The target was the large ribosomal subunit protein uL10m (mRpL10) from Drosophila melanogaster: RGKINIQRPKAPHYERARVVAVTQPKYPELPKAKSCFKTRAERTQQQQENPYNEIIAREVRNWLDHSRLVAFFHLSSITADDIFRVRVQLHKQNLHLKSYGSKIIEQAVKNTRYEAIVPLFHSNHCIVFSPDPEKTAALLRIVRRVPQMVLLGGIVEETMLSRNQLVAYAQMPGLHAVQAQLVQTLSQAPGHLIQQLQAHQNSFVQVLDVHAKNQMNEETPKST

The starting binder was an antibody Fv, numbered here sequentially along each chain: VH: QVELVQSGAEVKKPGESLKISCKGSGYSFTDYWIGWVRQAPGKGLEWMGIIYPADSYTRYSPSFQGQVTISADKSISTAYLQWSSLKASDTAMYYCARDEGIYDSYYFDYWGQGTLVTVSS VL: DIALTQPASVSGSPGQSITISCTGTSSDVGGDNYVSWYQQHPGKAPKLMIYEVSNRPSGVSNRFSGSKSGNTASLTISGLQAEDEADYYCSSYTSSSTPYVFGGGTKLTVL

The site was mostly helical and rich in positive charge. Target R141, R144 and R145 met heavy-chain aromatics and aspartates, with target Q89 and K92 beside CDR-H2. CDR-H3 reached a largely nonpolar patch around target L140, L151, V167 and A170. Every structure and outcome here was computed, and none was confirmed by experiment.

Round 1 paired heavy-chain S105Y with light-chain G30Q. The serine only grazed target R144, and the glycine had no consistent contact. On this prediction, the pair would make binding no different. The tyrosine settled against target V167 and its backbone hydrogen-bonded to R144, but the extra contacts brought no clear benefit. The starting sequence remained the working design.

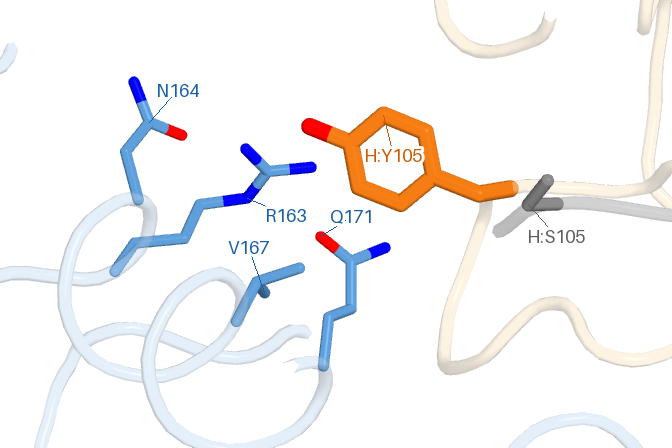
Heavy-chain S105Y, with the old side chain in gray, the new one in orange, and target R163, N164, V167 and Q171 in blue. Only one of the repeated predictions is pictured each time, with dashes for its possible hydrogen bonds; a bond that most other predictions lack is treated as absent in the text.

Round 2 combined heavy-chain A54G with light-chain N55E. The alanine brushed target Q89 and K92, while the asparagine had no regular partner on the target. My guess from the modelling was that binding was unchanged. Neither replacement altered those contacts, and neither was kept.

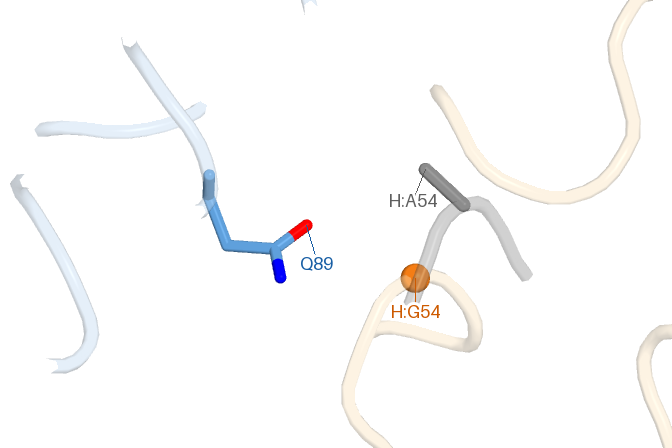
Heavy-chain A54G beside target Q89.

Round 3 tried heavy-chain I50Y/A54G, trimming the same alanine and replacing an isoleucine with no lasting target contact. The short version: binding was predicted to be slightly better, and this became the working design. Neither new residue gained a contact, but the antibody shifted and light-chain Y100 formed a hydrogen bond to target R144. Any benefit may therefore have been indirect.

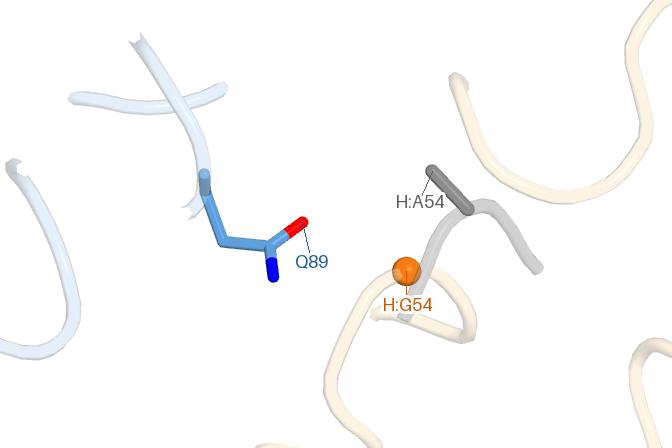
Heavy-chain A54G, shown with target Q89.

Round 4 made heavy-chain Y50I/R59W, at two CDR-H2 positions that had no stable hold on the target. The prediction pointed to slightly weaker binding, so the pair was dropped. The tryptophan lay against target R145, and in the shifted complex target R141 traded a hydrogen bond with the heavy-chain D31 backbone for one with heavy-chain Y32. These exchanges did not clearly explain the decline.

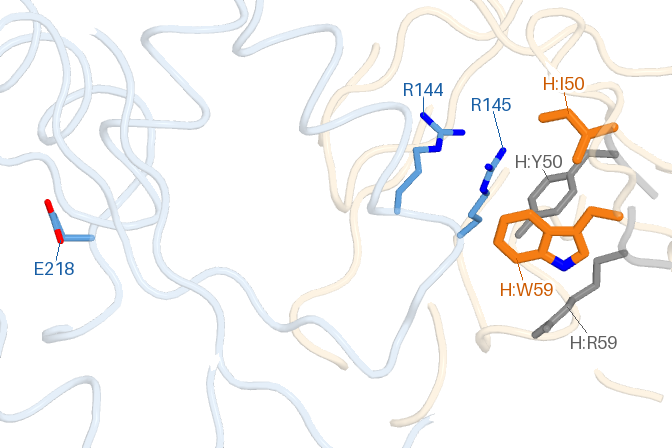
Heavy-chain Y50I/R59W with target R144, R145 and E218.

Round 5 tested heavy-chain Y32F/Y50I. Y32 rested against target R141, while Y50 had no consistent partner. I read the prediction as unchanged binding, and the working design stood. Phenylalanine preserved the packing on R141, suggesting that the ring mattered more than its hydroxyl. The binder also moved, and target R144 lost hydrogen bonds to heavy-chain S105 and light-chain Y100 at no apparent net cost.

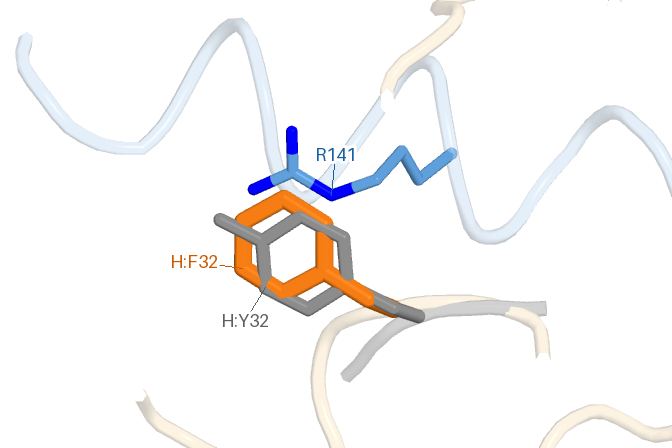
Heavy-chain Y32F beside target R141.

Round 6 introduced heavy-chain D31H/Y32Q/Y52L. D31 hydrogen-bonded to target Q93 and, through its backbone, R141. Y32 leaned on target R141, and Y52 on target Q89 and I142. In short, predicted binding was far worse, and the mutations were discarded. All three replacements made only glancing contact, and heavy-chain W33 lost its hydrogen bond to the target R141 backbone and its packing on R144. Broad aromatic rings probably covered this surface better than smaller side chains could, though the loss could not be pinned on one mutation.

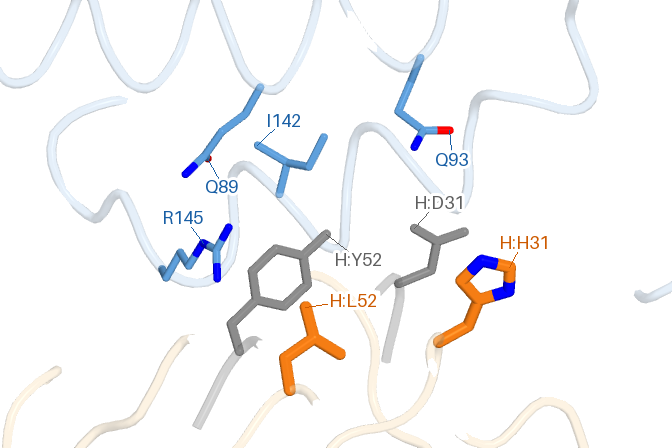
Heavy-chain D31H/Y52L with target Q89, Q93, I142 and R145.

Round 7 tried heavy-chain Y50I/D99E/E100P. D99 formed a salt bridge with target R144, E100 skimmed target R141, and Y50 had no regular contact. On this prediction, the trio would make binding far weaker, and it was set aside. No reliable bound arrangement emerged, so there were no new contacts to inspect. The longer glutamate may have misplaced the charge, or proline may have distorted CDR-H3 by restricting its backbone.

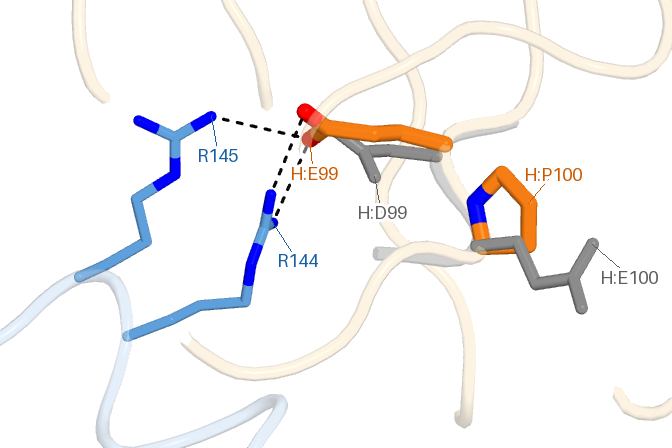
Heavy-chain D99E/E100P with target R144 and R145.

Round 8 combined heavy-chain Y50I/Y52W/G54E/D104E with light-chain P99H. Y52 lay against target Q89 and I142, G54 grazed target Q89 and K92, and D104 formed a salt bridge with target R163. The other two had no steady partners. My guess from the modelling was that the set strengthened binding, and it became the working design.

As the binder repositioned, heavy-chain W52 kept the tyrosine's packing and added a hydrogen bond to target Q89. Heavy-chain E54 also hydrogen-bonded to Q89 and formed a salt bridge with target K92. Heavy-chain E104 gave up the R163 bridge and, like I50, merely brushed target R144, while light-chain H99 stayed uninvolved. A larger ring and an acid facing a lysine plausibly made CDR-H2 a better match, although neither was tested alone.

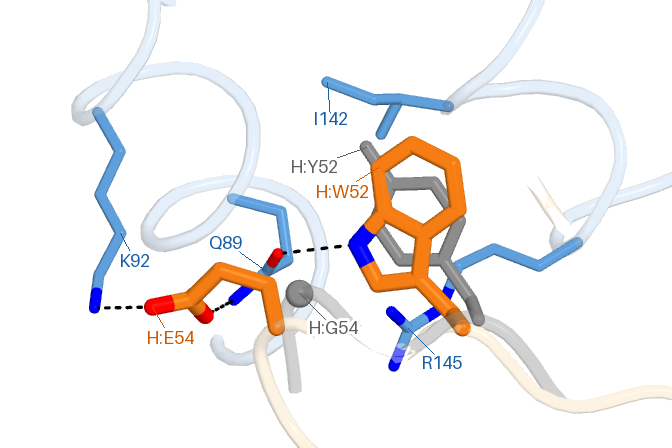
Heavy-chain Y52W/G54E with target Q89, K92, I142 and R145.

Round 9 made light-chain N33Y/H99P, replacing two residues without a consistent target contact. The short version from the prediction: likely no change in binding. The new tyrosine and heavy-chain E104 touched target K3, and heavy-chain Y57 reached target S223, while heavy-chain I102 lost contact with target R141. The contacts outside the main site seemed to offer no net gain, and the pair was not kept.

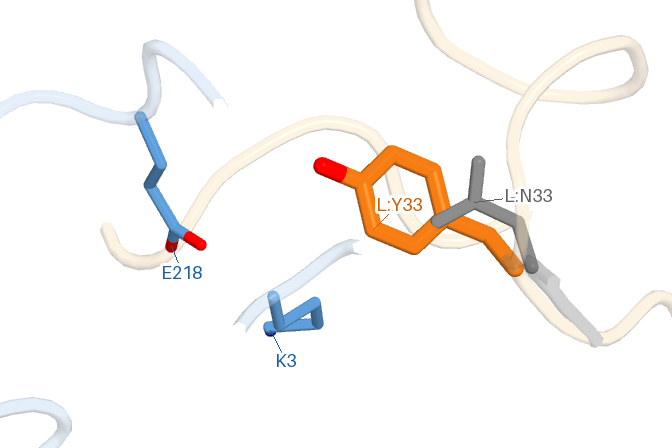
Light-chain N33Y with target K3 and E218, the old binder overlaid on the new pose.

Round 10 paired heavy-chain T30N with light-chain H99P, again where neither residue reliably met the target. Predicted binding was about the same, leaving the working design in place. Neither replacement found a partner. A shift moved heavy-chain K74 away from the similarly charged target K92 but cost heavy-chain I102 its contact with target R141, and those effects may have cancelled.

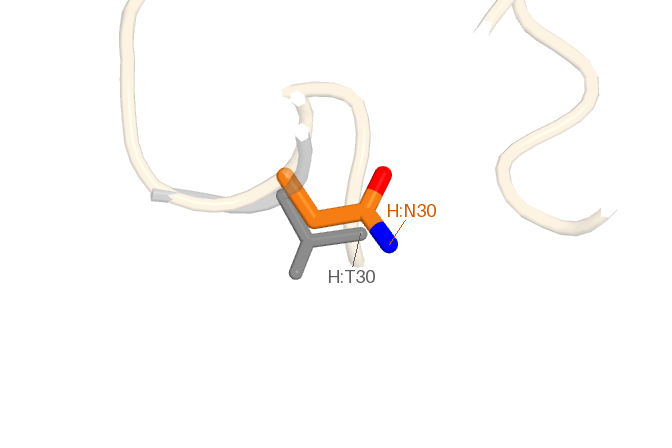
Heavy-chain T30N, with no target residue close enough to draw.

Round 11 joined heavy-chain E100Y to light-chain V29I/S54T/S95D/H99P. The glutamate lightly touched target R141, and the light-chain residues had no lasting contacts. My reading of the prediction was slightly stronger binding, and all five mutations entered the working design.

The new residues engaged the target no more than the old ones had. Elsewhere, heavy-chain W33 gained packing on target R141, the heavy-chain S105 backbone bonded to target R144, and light-chain S96 met target P147. Hydrogen bonds from the heavy-chain D31 backbone to R141 and from light-chain Y100 to R144 disappeared. Subtle loop adjustments may have helped, but no single mutation could take the credit.

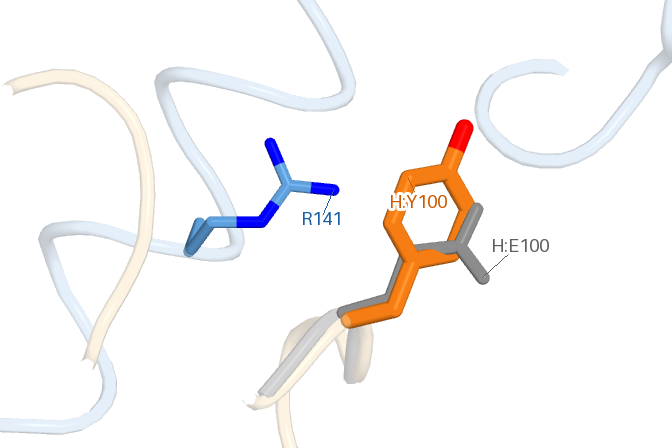
Heavy-chain E100Y beside target R141.

Round 12 tested heavy-chain I102D with light-chain E52H. The isoleucine nestled among target A137, L140, R141, V167, A170 and Q171, and the glutamate hydrogen-bonded to Q171. In brief, binding was predicted to be far worse, and the pair was rejected. The antibody could no longer be placed with confidence. Burying a charge in a mostly nonpolar patch was a likely cause, though the histidine may have contributed.

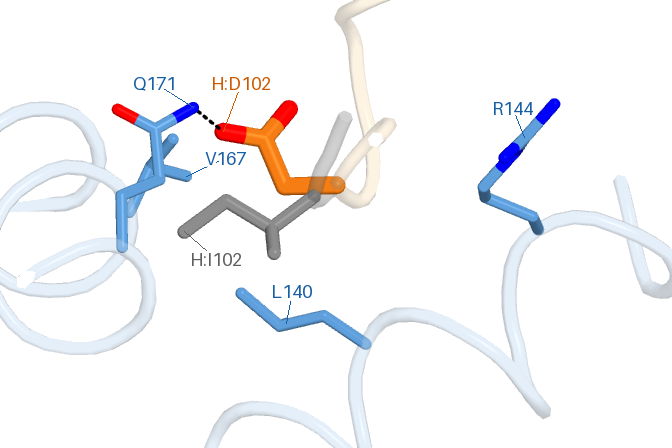
Heavy-chain I102D with target L140, R144, V167 and Q171, the old binder overlaid on the new pose.

Round 13 tried light-chain I29V/T54S/S97G, at positions with no regular target partner. On this prediction, the set would leave binding about the same, so it was not carried forward. Light-chain S54 hydrogen-bonded to target E218, and light-chain D32 and Y34 picked up contacts along the same stretch, while light-chain S96 let go of target P147. Reaching toward the target's C-terminus again appeared to add little.

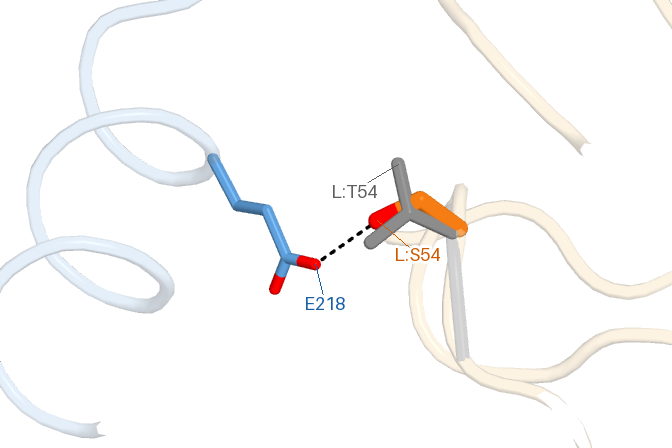
Light-chain T54S with target E218, the old binder overlaid on the new pose.

Round 14 combined heavy-chain I102V with light-chain E52L, replacing the isoleucine in the nonpolar patch and the glutamate bonded to target Q171. My guess from the modelling was no real change in binding, and the working design stayed. Valine touched the same target residues as isoleucine, leucine rested against target Q171 and H211, and some CDR-H2 contacts rearranged. The glutamate's hydrogen bond thus looked dispensable, which added to the suspicion that aspartate had caused the trouble in round 12.

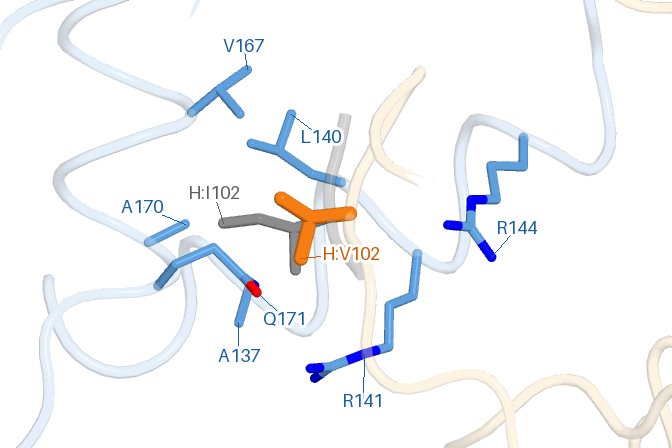
Heavy-chain I102V with target A137, L140, R141, R144, V167, A170 and Q171.

The best design overall came from round 11: VH: QVELVQSGAEVKKPGESLKISCKGSGYSFTDYWIGWVRQAPGKGLEWMGIIWPEDSYTRYSPSFQGQVTISADKSISTAYLQWSSLKASDTAMYYCARDYGIYESYYFDYWGQGTLVTVSS VL: DIALTQPASVSGSPGQSITISCTGTSSDIGGDNYVSWYQQHPGKAPKLMIYEVTNRPSGVSNRFSGSKSGNTASLTISGLQAEDEADYYCSSYTDSSTPYVFGGGTKLTVL

It differed from the start by heavy-chain Y52W/A54E/E100Y/D104E and light-chain V29I/S54T/S95D. Its interface was modelled with confidence, and its predicted binding was far better than that of the starting antibody.

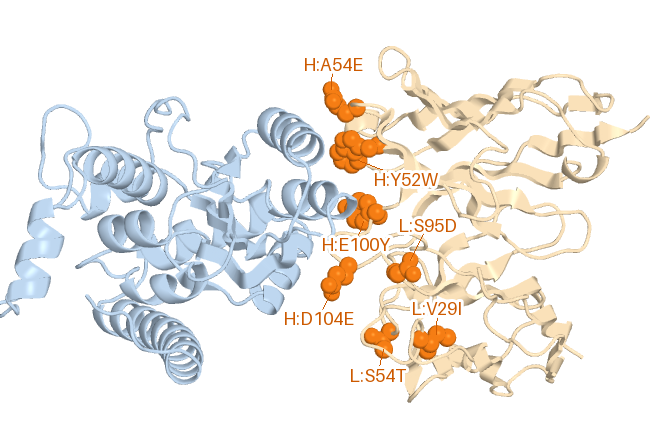
The final complex, with the target in pale blue, the binder in pale orange, and side chains that differ from the start as orange spheres.

Taken together, the predictions favored meeting this target's arginines with aromatic rings and well-placed acids. Heavy-chain Y32, W33, Y57 and Y106 covered target R141, R144 and R145, while heavy-chain D99 and D55 formed salt bridges with R144 and R145, respectively. The best design also had a large aromatic at heavy-chain 52 against target Q89 and I142, and a glutamate at heavy-chain 54 facing target K92. The nonpolar patch suited isoleucine or valine at heavy-chain 102, with heavy-chain Y103 alongside, bonding to the backbone of target L140 and L151.

The changes to avoid, each seen only in combination, were stripping the rings from heavy-chain 32 and 52 along with the aspartate at 31, disturbing CDR-H3 with D99E/E100P, and putting an acid at heavy-chain 102. Extra light-chain contacts near the ends of the target sequence brought little predicted benefit, so the predictions favored preserving and refining the heavy chain's fit to the central site.